The binder, a nanobody, covers a mixed surface on its target, the molybdopterin synthase catalytic subunit. The outer faces of several helices supply most of this surface, and a strand and nearby loops complete it. Acidic side chains cluster on the helices beside greasy ones, while the strand edge offers exposed backbone. Structures here are modelled, and whether each change helps or hurts binding is likewise a computed prediction that no experiment has tested.

Target sequence: MALEDVIKKIKSNPEYTKCGMVLYHNGIVRETSRAGDSVKSLKVHVDWPGVENLIEMQKQREGIVDIVLEIYDEKILTPGEDVMVLAVAGDIRPNVKLVLSDTLEAIKTEFTSKEEVLQD

Starting nanobody sequence: QVQLQESGGGLVQAGGSLRLSCAASGSTFSDLGFGWYRQAPGKQRELVAHSLRTGRTLYADSVKGRFTISRDNAKNTVYLQMNSLKPEDTAVYYCNAYYRPETSPGKSYWGQGTQVTVSS

Modelled complex:
């Protein structure tokens, strides 16, 4: 998964010219945990049926043209590697910002979980 | 294990209201996210409302402003208040709970469903 692949998918949408904006969230494995400990690896667990239903609902919101999510599921990731990319494409900034915020929060709090392994 | 029990469905005239209830047991209620889904005959099941564990709520555009999801933590119950009902709201409504443990994959739980029929 690379940010460039997500950009390509968004731009291949036949309705791309309706967009005035695309916002991208790129989650990356951070070198330190929130508590400041060194991170060895990260693994994410994804509820794919839940995520798929969420994205279908969010695509129907005002001004939204496309939503693309790429996220590593069940893979061991190390610091500096991508965890996810979420792209929201739409007509104007207020619509796109709101939908990105809502969608990202739901993914992170409801439909994924993570295992973080710390270094000794 | 989480067990979900829906109630409150029935037959109602267009423009009317119903309140669906979903009683949850078997896990700490505050650790759960909840969704209401519906499925009409011959159609795919769709998410109509979701209550995030953080308290934020999301709605499908087709029900926004008419449906309200809410929680009563004291009764371990989630509600869907459905106002201004339309014939196209006719479906089986399912309660869904998502349990996200810290270090393992999350799990999704479903109720049996309750029929809502809106006559014109």
């Amino acid at each position: 998964m690379a940010l460039e692949d997500v950009i390509k998918k968004i731009k291949s949408n036949p309705e791309y010219t309706k967009c005035g904006m695309v916002l991208y969230h790129n989650g990356i494995v951070r070198e330190t945990s929130r508590a400041g400990d060194s991170v060895k690896s990260l693994k994410v667990h994804v509820d794919w049926p839940g995520v798929e239903n969420l994205i279908e609902m969010q695509k129907q919101r005002e001004g939204i043209v496309d939503i693309v999510l790429e996220i590593y599921d069940e893979k061991i990731l190390t610091p500096g590697e991508d965890v996810m990319v979420l792209a929201v494409a739409g007509d104007i900034r207020p619509n796109v910002k709101l939908v990105l915020s809502d969608t990202l929060e739901a993914i992170k709090t409801e439909f994924t979980s993570k295992e973080e392994v710390l270094q000794d | 294990q989480v067990q979900l029990q829906e109630s409150g469905g029935g037959l109602v005239q267009a423009g009317g209201s119903l309140r669906l209830s979903c009683a949850a047991s078997g896990s700490t209620f505050s650790d759960l996210g909840f969704g209401w889904y519906r499925q009409a005959p011959g159609k795919q099941r769709e998410l109509v409302a979701h209550s995030l564990r953080t308290g934020r709520t999301l709605y499908a555009d087709s029900v926004k402003g008419r449906f309200t999801i809410s929680r009563d933590n004291a009764k371990n119950t989630v509600y869907l208040q459905m106002n201004s009902l339309k014939p196209e709201d006719t479906a089986v409504y399912y309660c869904n709970a998502y349990y996200r443990p810290e270090t393992s994959p999350g799990k999704s739980y479903w109720g049996q469903g309750t029929q809502v029929t809106v006559s014109s």

Residues are numbered sequentially along each chain, not by an antibody scheme. In the starting model, the binder's second CDR lies over the acidic helix residues: H50 and R53 meet target E110, T54 meets E105, and R56 meets S101 and D102. Binder L52 and L58 add greasy contact, with L58 and the framework residues L47 and A60 gathered around target M57. The third CDR reaches the strand, where R100 and S104 engage the region around T112 and S113. This design is the first incumbent.

## Step 1: R53Y + R100E

Two arginines are replaced together. In CDR2, R53 forms a salt bridge with target E110, its side chain hydrogen-bonds to the backbone of T109, and its own backbone hydrogen-bonds to E110. In CDR3, R100 hydrogen-bonds to the backbone of K108 and T109 and rests against T112 and S113.

The pair ranks far worse, and the incumbent stays. The model gives no dependable placement for Y53 or E100, so neither has contacts to compare. The likely problem is charge, since two positive side chains leave an acidic area and one is replaced by an acid. The two effects cannot be separated here.

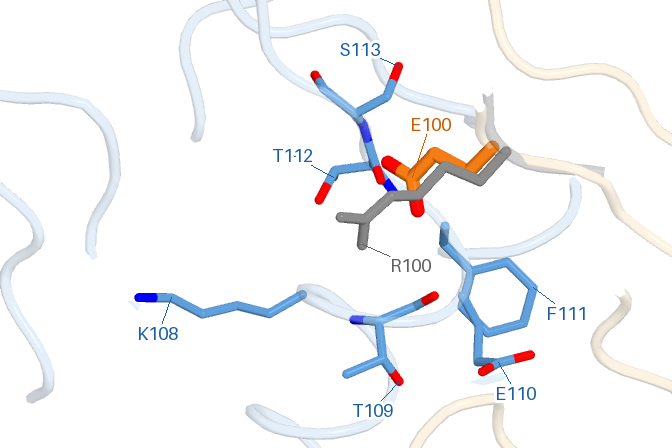
Close-up of R100E laid onto the earlier design's pose, with the old side chain gray, the new one orange and target residues including T109, E110, T112 and S113 blue. The close-ups each come from a single predicted structure, whose polar contacts are dashed; some don't hold up in repeat predictions, and the text doesn't count them.

## Step 2: T54N + Y98L

T54 in CDR2 hydrogen-bonds to target E105. Y98 in CDR3 lies against D47, E110 and F111. Both are substituted at once.

This pair outperforms the incumbent in silico and replaces it. N54 keeps the hydrogen bond to E105, while L98 still covers E110 and F111 but leaves D47. Nearby, R56 now also contacts E105, and R100 contacts E110. Asparagine, like threonine, is polar enough to hold the E105 contact, but the gain belongs to the pair and cannot be assigned to either substitution.

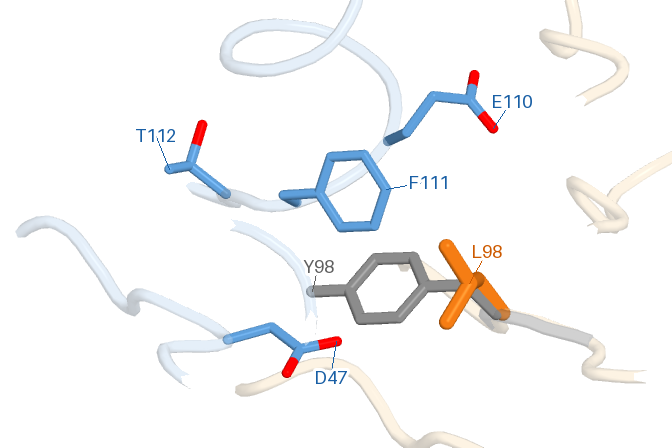
Close-up of Y98L beside target residues D47, E110, F111 and T112.

## Step 3: R53Y + L58H

R53 still has its salt bridge to E110, its side-chain hydrogen bond to the T109 backbone and its backbone hydrogen bond to E110. L58, also in CDR2, rests on target M57 and D102. The substitutions exchange a charged residue for an aromatic one and a greasy residue for a more polar one.

Predicted affinity decreases sharply, and the incumbent is kept. Neither new side chain can be placed with confidence. Losing positive charge beside E110 and greasy surface beside M57 would plausibly both hurt, though the pair does not show how much each contributes.

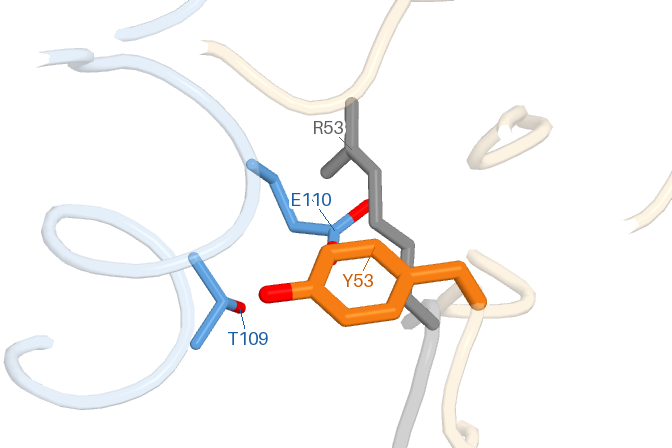
Close-up of R53Y laid onto the earlier design's pose, near target residues T109 and E110.

## Step 4: R100G

R100 now contacts E110, T112 and S113, and its side chain hydrogen-bonds to the backbone of T112. Glycine removes that side chain entirely.

Computed binding goes down by a wide margin, so R100 remains. G100 holds no lasting contact with the target, and the backbone hydrogen bond from binder S104 to target S113 disappears as well. A new contact between binder D61 and target Q60 does not make up for this. The simplest inference is that position 100 needs a side chain long enough to reach the target.

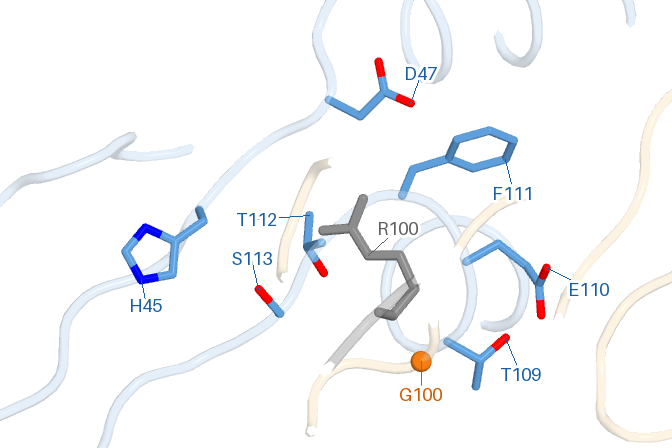
Close-up of R100G, with target residues E110, T112 and S113 among those drawn.

## Step 5: H50P

H50 sits in CDR2, where it hydrogen-bonds to target E110 and lies against both E110 and F111. The substitution puts proline in its place.

The variant ranks far below the incumbent, which is retained. P50 has no reliable modelled position. Proline's side chain cannot hydrogen-bond, so the loss of histidine's polar link to E110 is a likely contributor.

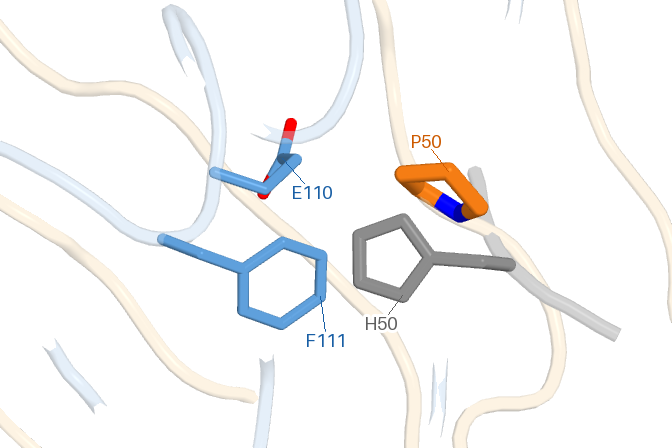
Close-up of H50P beside target residues E110 and F111.

## Step 6: L98N

L98, carried forward from step 2, covers target E110 and F111 from CDR3. Asparagine is similar in size but polar.

The substitution ranks better and becomes the incumbent. N98 keeps only its contact with F111, while the backbone of binder G106 gains a hydrogen bond to S113. Elsewhere, R53 loses its salt bridge to E110, and R56 loses its hydrogen bond to S101. These mixed changes do not clearly explain the gain. One possibility is that a polar side chain suits the edge of this acidic area better than a greasy one.

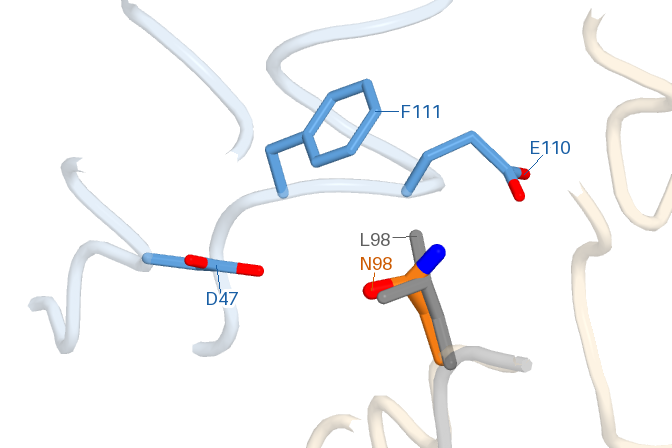
Close-up of L98N near target residues D47, E110 and F111.

## Step 7: S104G

S104 lies in CDR3 and meets the target strand through its backbone, which hydrogen-bonds to S113. Its side chain has no listed contact, and glycine removes it.

Predicted affinity increases, and G104 is carried forward. The hydrogen bond to S113 remains, joined by a backbone-to-backbone hydrogen bond with K114. Glycine's greater backbone freedom may help the loop follow the strand.

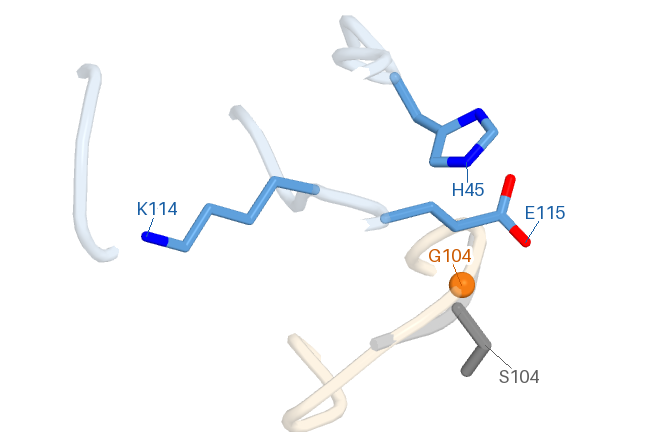
Close-up of S104G along target residues H45, K114 and E115.

## Step 8: L58F

L58 rests on target M57 and D102. Phenylalanine is also greasy, but larger.

The larger side chain underperforms in silico, and L58 stays. F58 does touch more of the surface, reaching L54, Q58 and R61 as well as M57 and D102. Meanwhile, L52 shifts its contact from E110 to D102, R53 loses its backbone hydrogen bond to E110, and N54 loses its hydrogen bond to E105. The extra bulk probably disturbs neighboring CDR2 contacts.

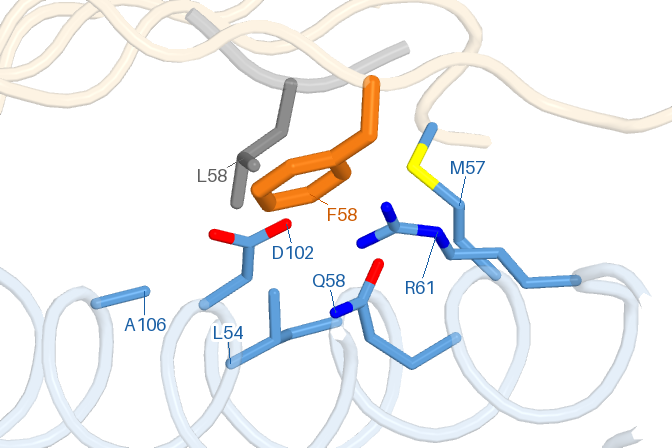
Close-up of L58F among target residues L54, M57, Q58, R61, D102 and A106.

## Step 9: E102D

E102, in CDR3, makes only slight contact with target K114. Aspartate keeps the negative charge on a shorter side chain.

The two designs rank about level, so the incumbent is unchanged. D102 of the binder has the same faint contact with K114. With the charge preserved and so little contact at stake, a small effect is unsurprising.

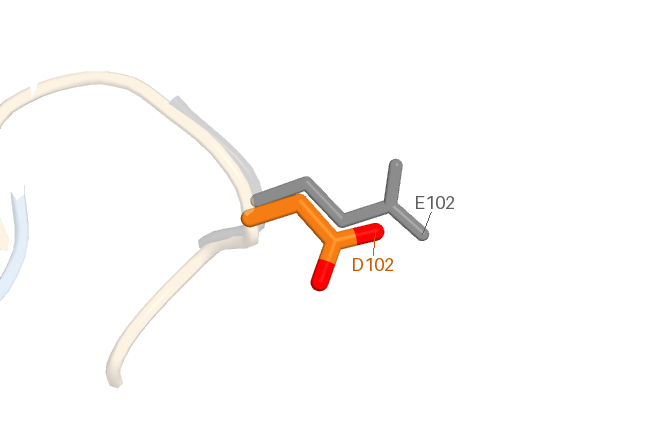
Close-up of E102D, where no target residue is close enough to be drawn.

## Step 10: G33D

G33 belongs to CDR1 and comes only marginally close to target E110. The substitution adds an acidic side chain there.

Computed binding falls far below that of the incumbent, which remains in place. D33 cannot be placed with confidence. A negative charge introduced near E110 would be expected to repel it.

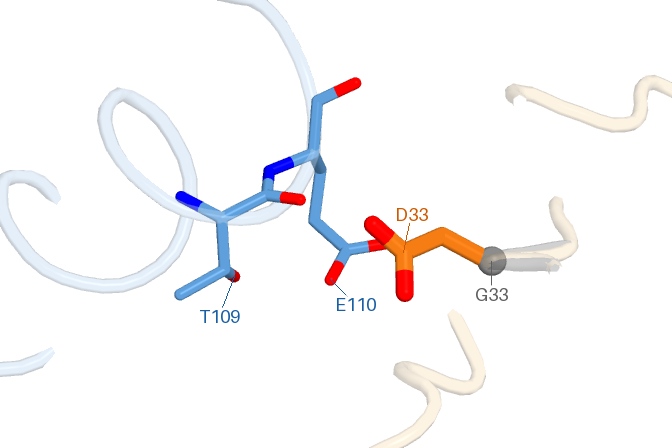
Close-up of G33D laid onto the earlier design's pose, near target residues T109 and E110.

## Step 11: L58N

Position 58 is tested again, this time with asparagine replacing the leucine that covers target M57 and D102.

N58 ranks worse, and L58 is kept. The new side chain has only light contact with M57, Q58, R61, D102 and A106. R56 gains a salt bridge with E105, but H50 loses its hydrogen bond to E110. A polar side chain is probably a poor partner for greasy M57.

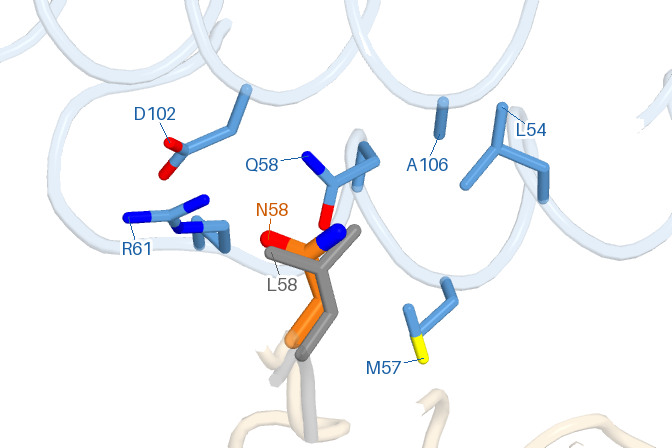
Close-up of L58N among target residues L54, M57, Q58, R61, D102 and A106.

## Step 12: Y59R + R100Q

Y59, at the end of CDR2, makes slight contact with target M57. R100 now lies against T112 and S113. Arginine replaces the first, and glutamine the second.

Together they leave predicted affinity about where it was, and neither is adopted. R59 has the same slight contact with M57. Q100 hydrogen-bonds to the backbone of E110 and covers E110, F111 and T112. Glutamine is also long and polar, which may let it stand in for arginine.

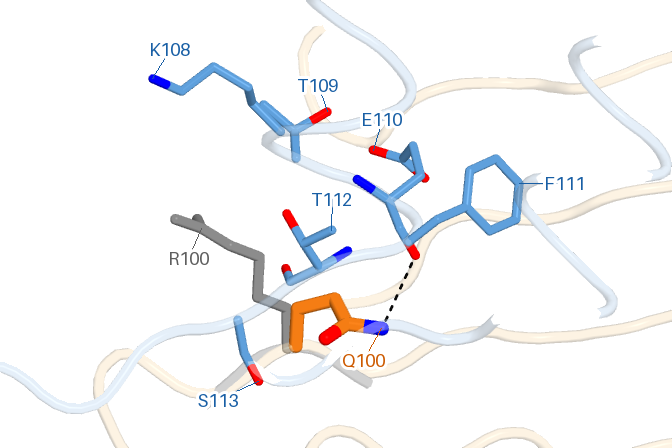
Close-up of R100Q, with target residues E110, F111, T112 and S113 among those drawn.

## Step 13: L52F + T103I

L52 covers target E105, A106 and E110 from CDR2. T103, in CDR3, lightly touches K114, E115 and E116. Both receive greasier or bulkier replacements.

The pair underperforms the incumbent in silico and is dropped. F52 covers the same target residues as L52, while I103 retains slight contact with K114 and E115. R53 gains contact with E110, and binder D61 hydrogen-bonds to the backbone of E62, but N54 loses its hydrogen bond to E105. That loss may matter, though the pair does not reveal which substitution is responsible.

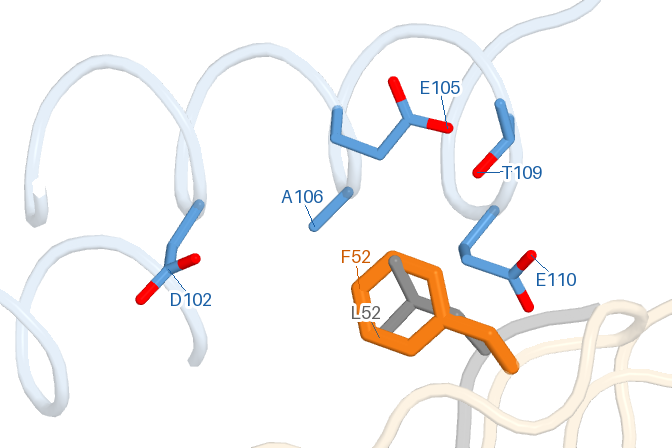
Close-up of L52F beside target residues D102, E105, A106, T109 and E110.

## Step 14: L58F + T103D

L58F returns, now combined with an acid at position 103. L58 rests on M57 and D102, and T103 lightly touches K114, E115 and E116.

Predicted affinity decreases greatly, and the incumbent holds. F58 makes the same contacts as in step 8, with the same losses at L52, R53 and N54. R56 also comes near the like-charged R61 of the target, and D103 touches only K114. Because L58F alone has a smaller penalty, T103D appears to add harm in this setting, perhaps through repulsion from E115 and E116.

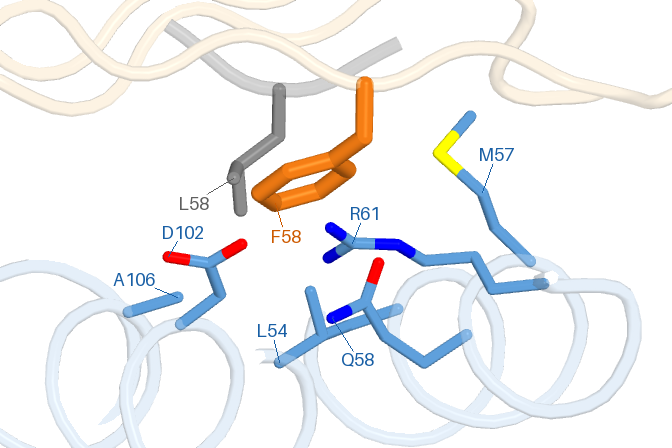
Close-up of L58F among target residues L54, M57, Q58, R61, D102 and A106.

## Step 15: S108F

S108, in CDR3, only grazes target D47. Phenylalanine places a large aromatic ring there.

The variant ranks far worse, leaving S108 in place. F108 gains contact with H45, D47 and T112, yet G104 loses its backbone-to-backbone hydrogen bond with K114. The likely cause is bulk that shifts the loop away from the strand.

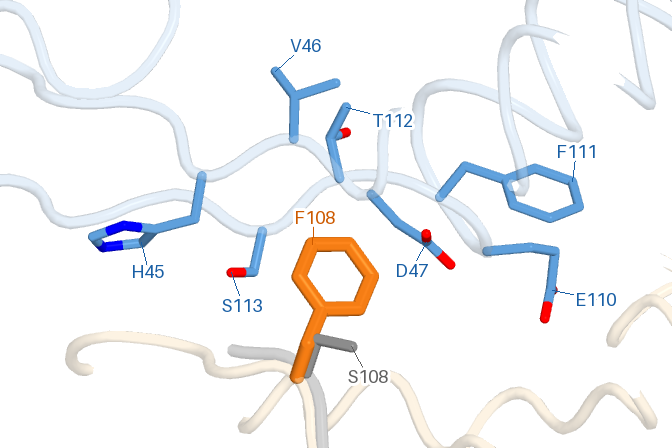
Close-up of S108F, with the old binder laid onto the new pose and target residues H45, D47 and T112 among those drawn.

## Step 16: R100Q

This substitution, previously paired with Y59R, is now made alone. R100 lies against target T112 and S113.

Computed binding is again nearly unchanged, and R100 stays. Q100 hydrogen-bonds to the backbone of E110 and covers E110, F111, T112 and S113. Its length and polarity plausibly compensate for the lost charge. The similar result in step 12 suggests that Y59R adds little.

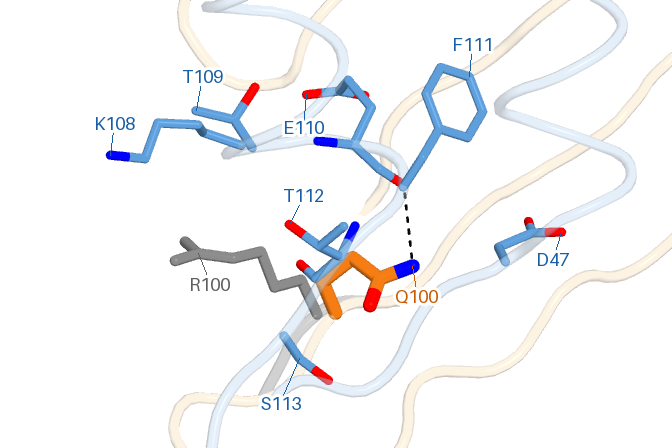
Close-up of R100Q, with target residues E110, F111, T112 and S113 among those drawn.

## The final design

The last incumbent is the overall best. It carries T54N, Y98N and S104G, and it ranks far better than the starting design.

Final nanobody sequence: QVQLQESGGGLVQAGGSLRLSCAASGSTFSDLGFGWYRQAPGKQRELVAHSLRNGRTLYADSVKGRFTISRDNAKNTVYLQMNSLKPEDTAVYYCNANYRPETGPGKSYWGQGTQVTVSS

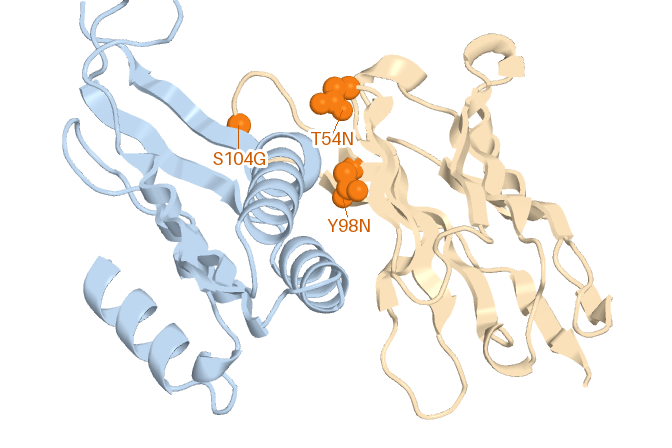
The whole final complex, with the target pale blue, the binder pale orange and the side chains that differ from the start shown as orange spheres.

## What this target wants from a binder

The predictions favor a CDR2 that offers polar and positively charged groups to the target's acidic helix. H50 should keep its hydrogen bond to E110, and proline is a poor replacement. R53 is best left alone: tyrosine appears only in pairs that rank far worse, so its own effect is unresolved. N54 suits E105, although its benefit was never isolated from Y98L. R56 pairs with D102 in the final model but was never varied.

Position 58 needs a greasy side chain of leucine's size over M57. Phenylalanine and asparagine each rank worse, while histidine was tried only alongside R53Y. L52 also appears worth keeping, with less certainty, because its replacement came with T103I.

In CDR3, position 100 needs a long polar side chain. Arginine and glutamine perform about equally, and glycine fails badly in the predictions; glutamate was tested only with R53Y. Asparagine is favored over leucine at position 98, and glycine over serine at 104, where backbone contacts with S113 and K114 carry the interaction.

The main things to avoid are new acids near E110, as with G33D, and probably near E115 and E116, as T103D suggests. Added bulk is also risky: both L58F and S108F gain contacts yet rank lower. Touching more of the target is therefore not enough if neighboring hydrogen bonds are lost.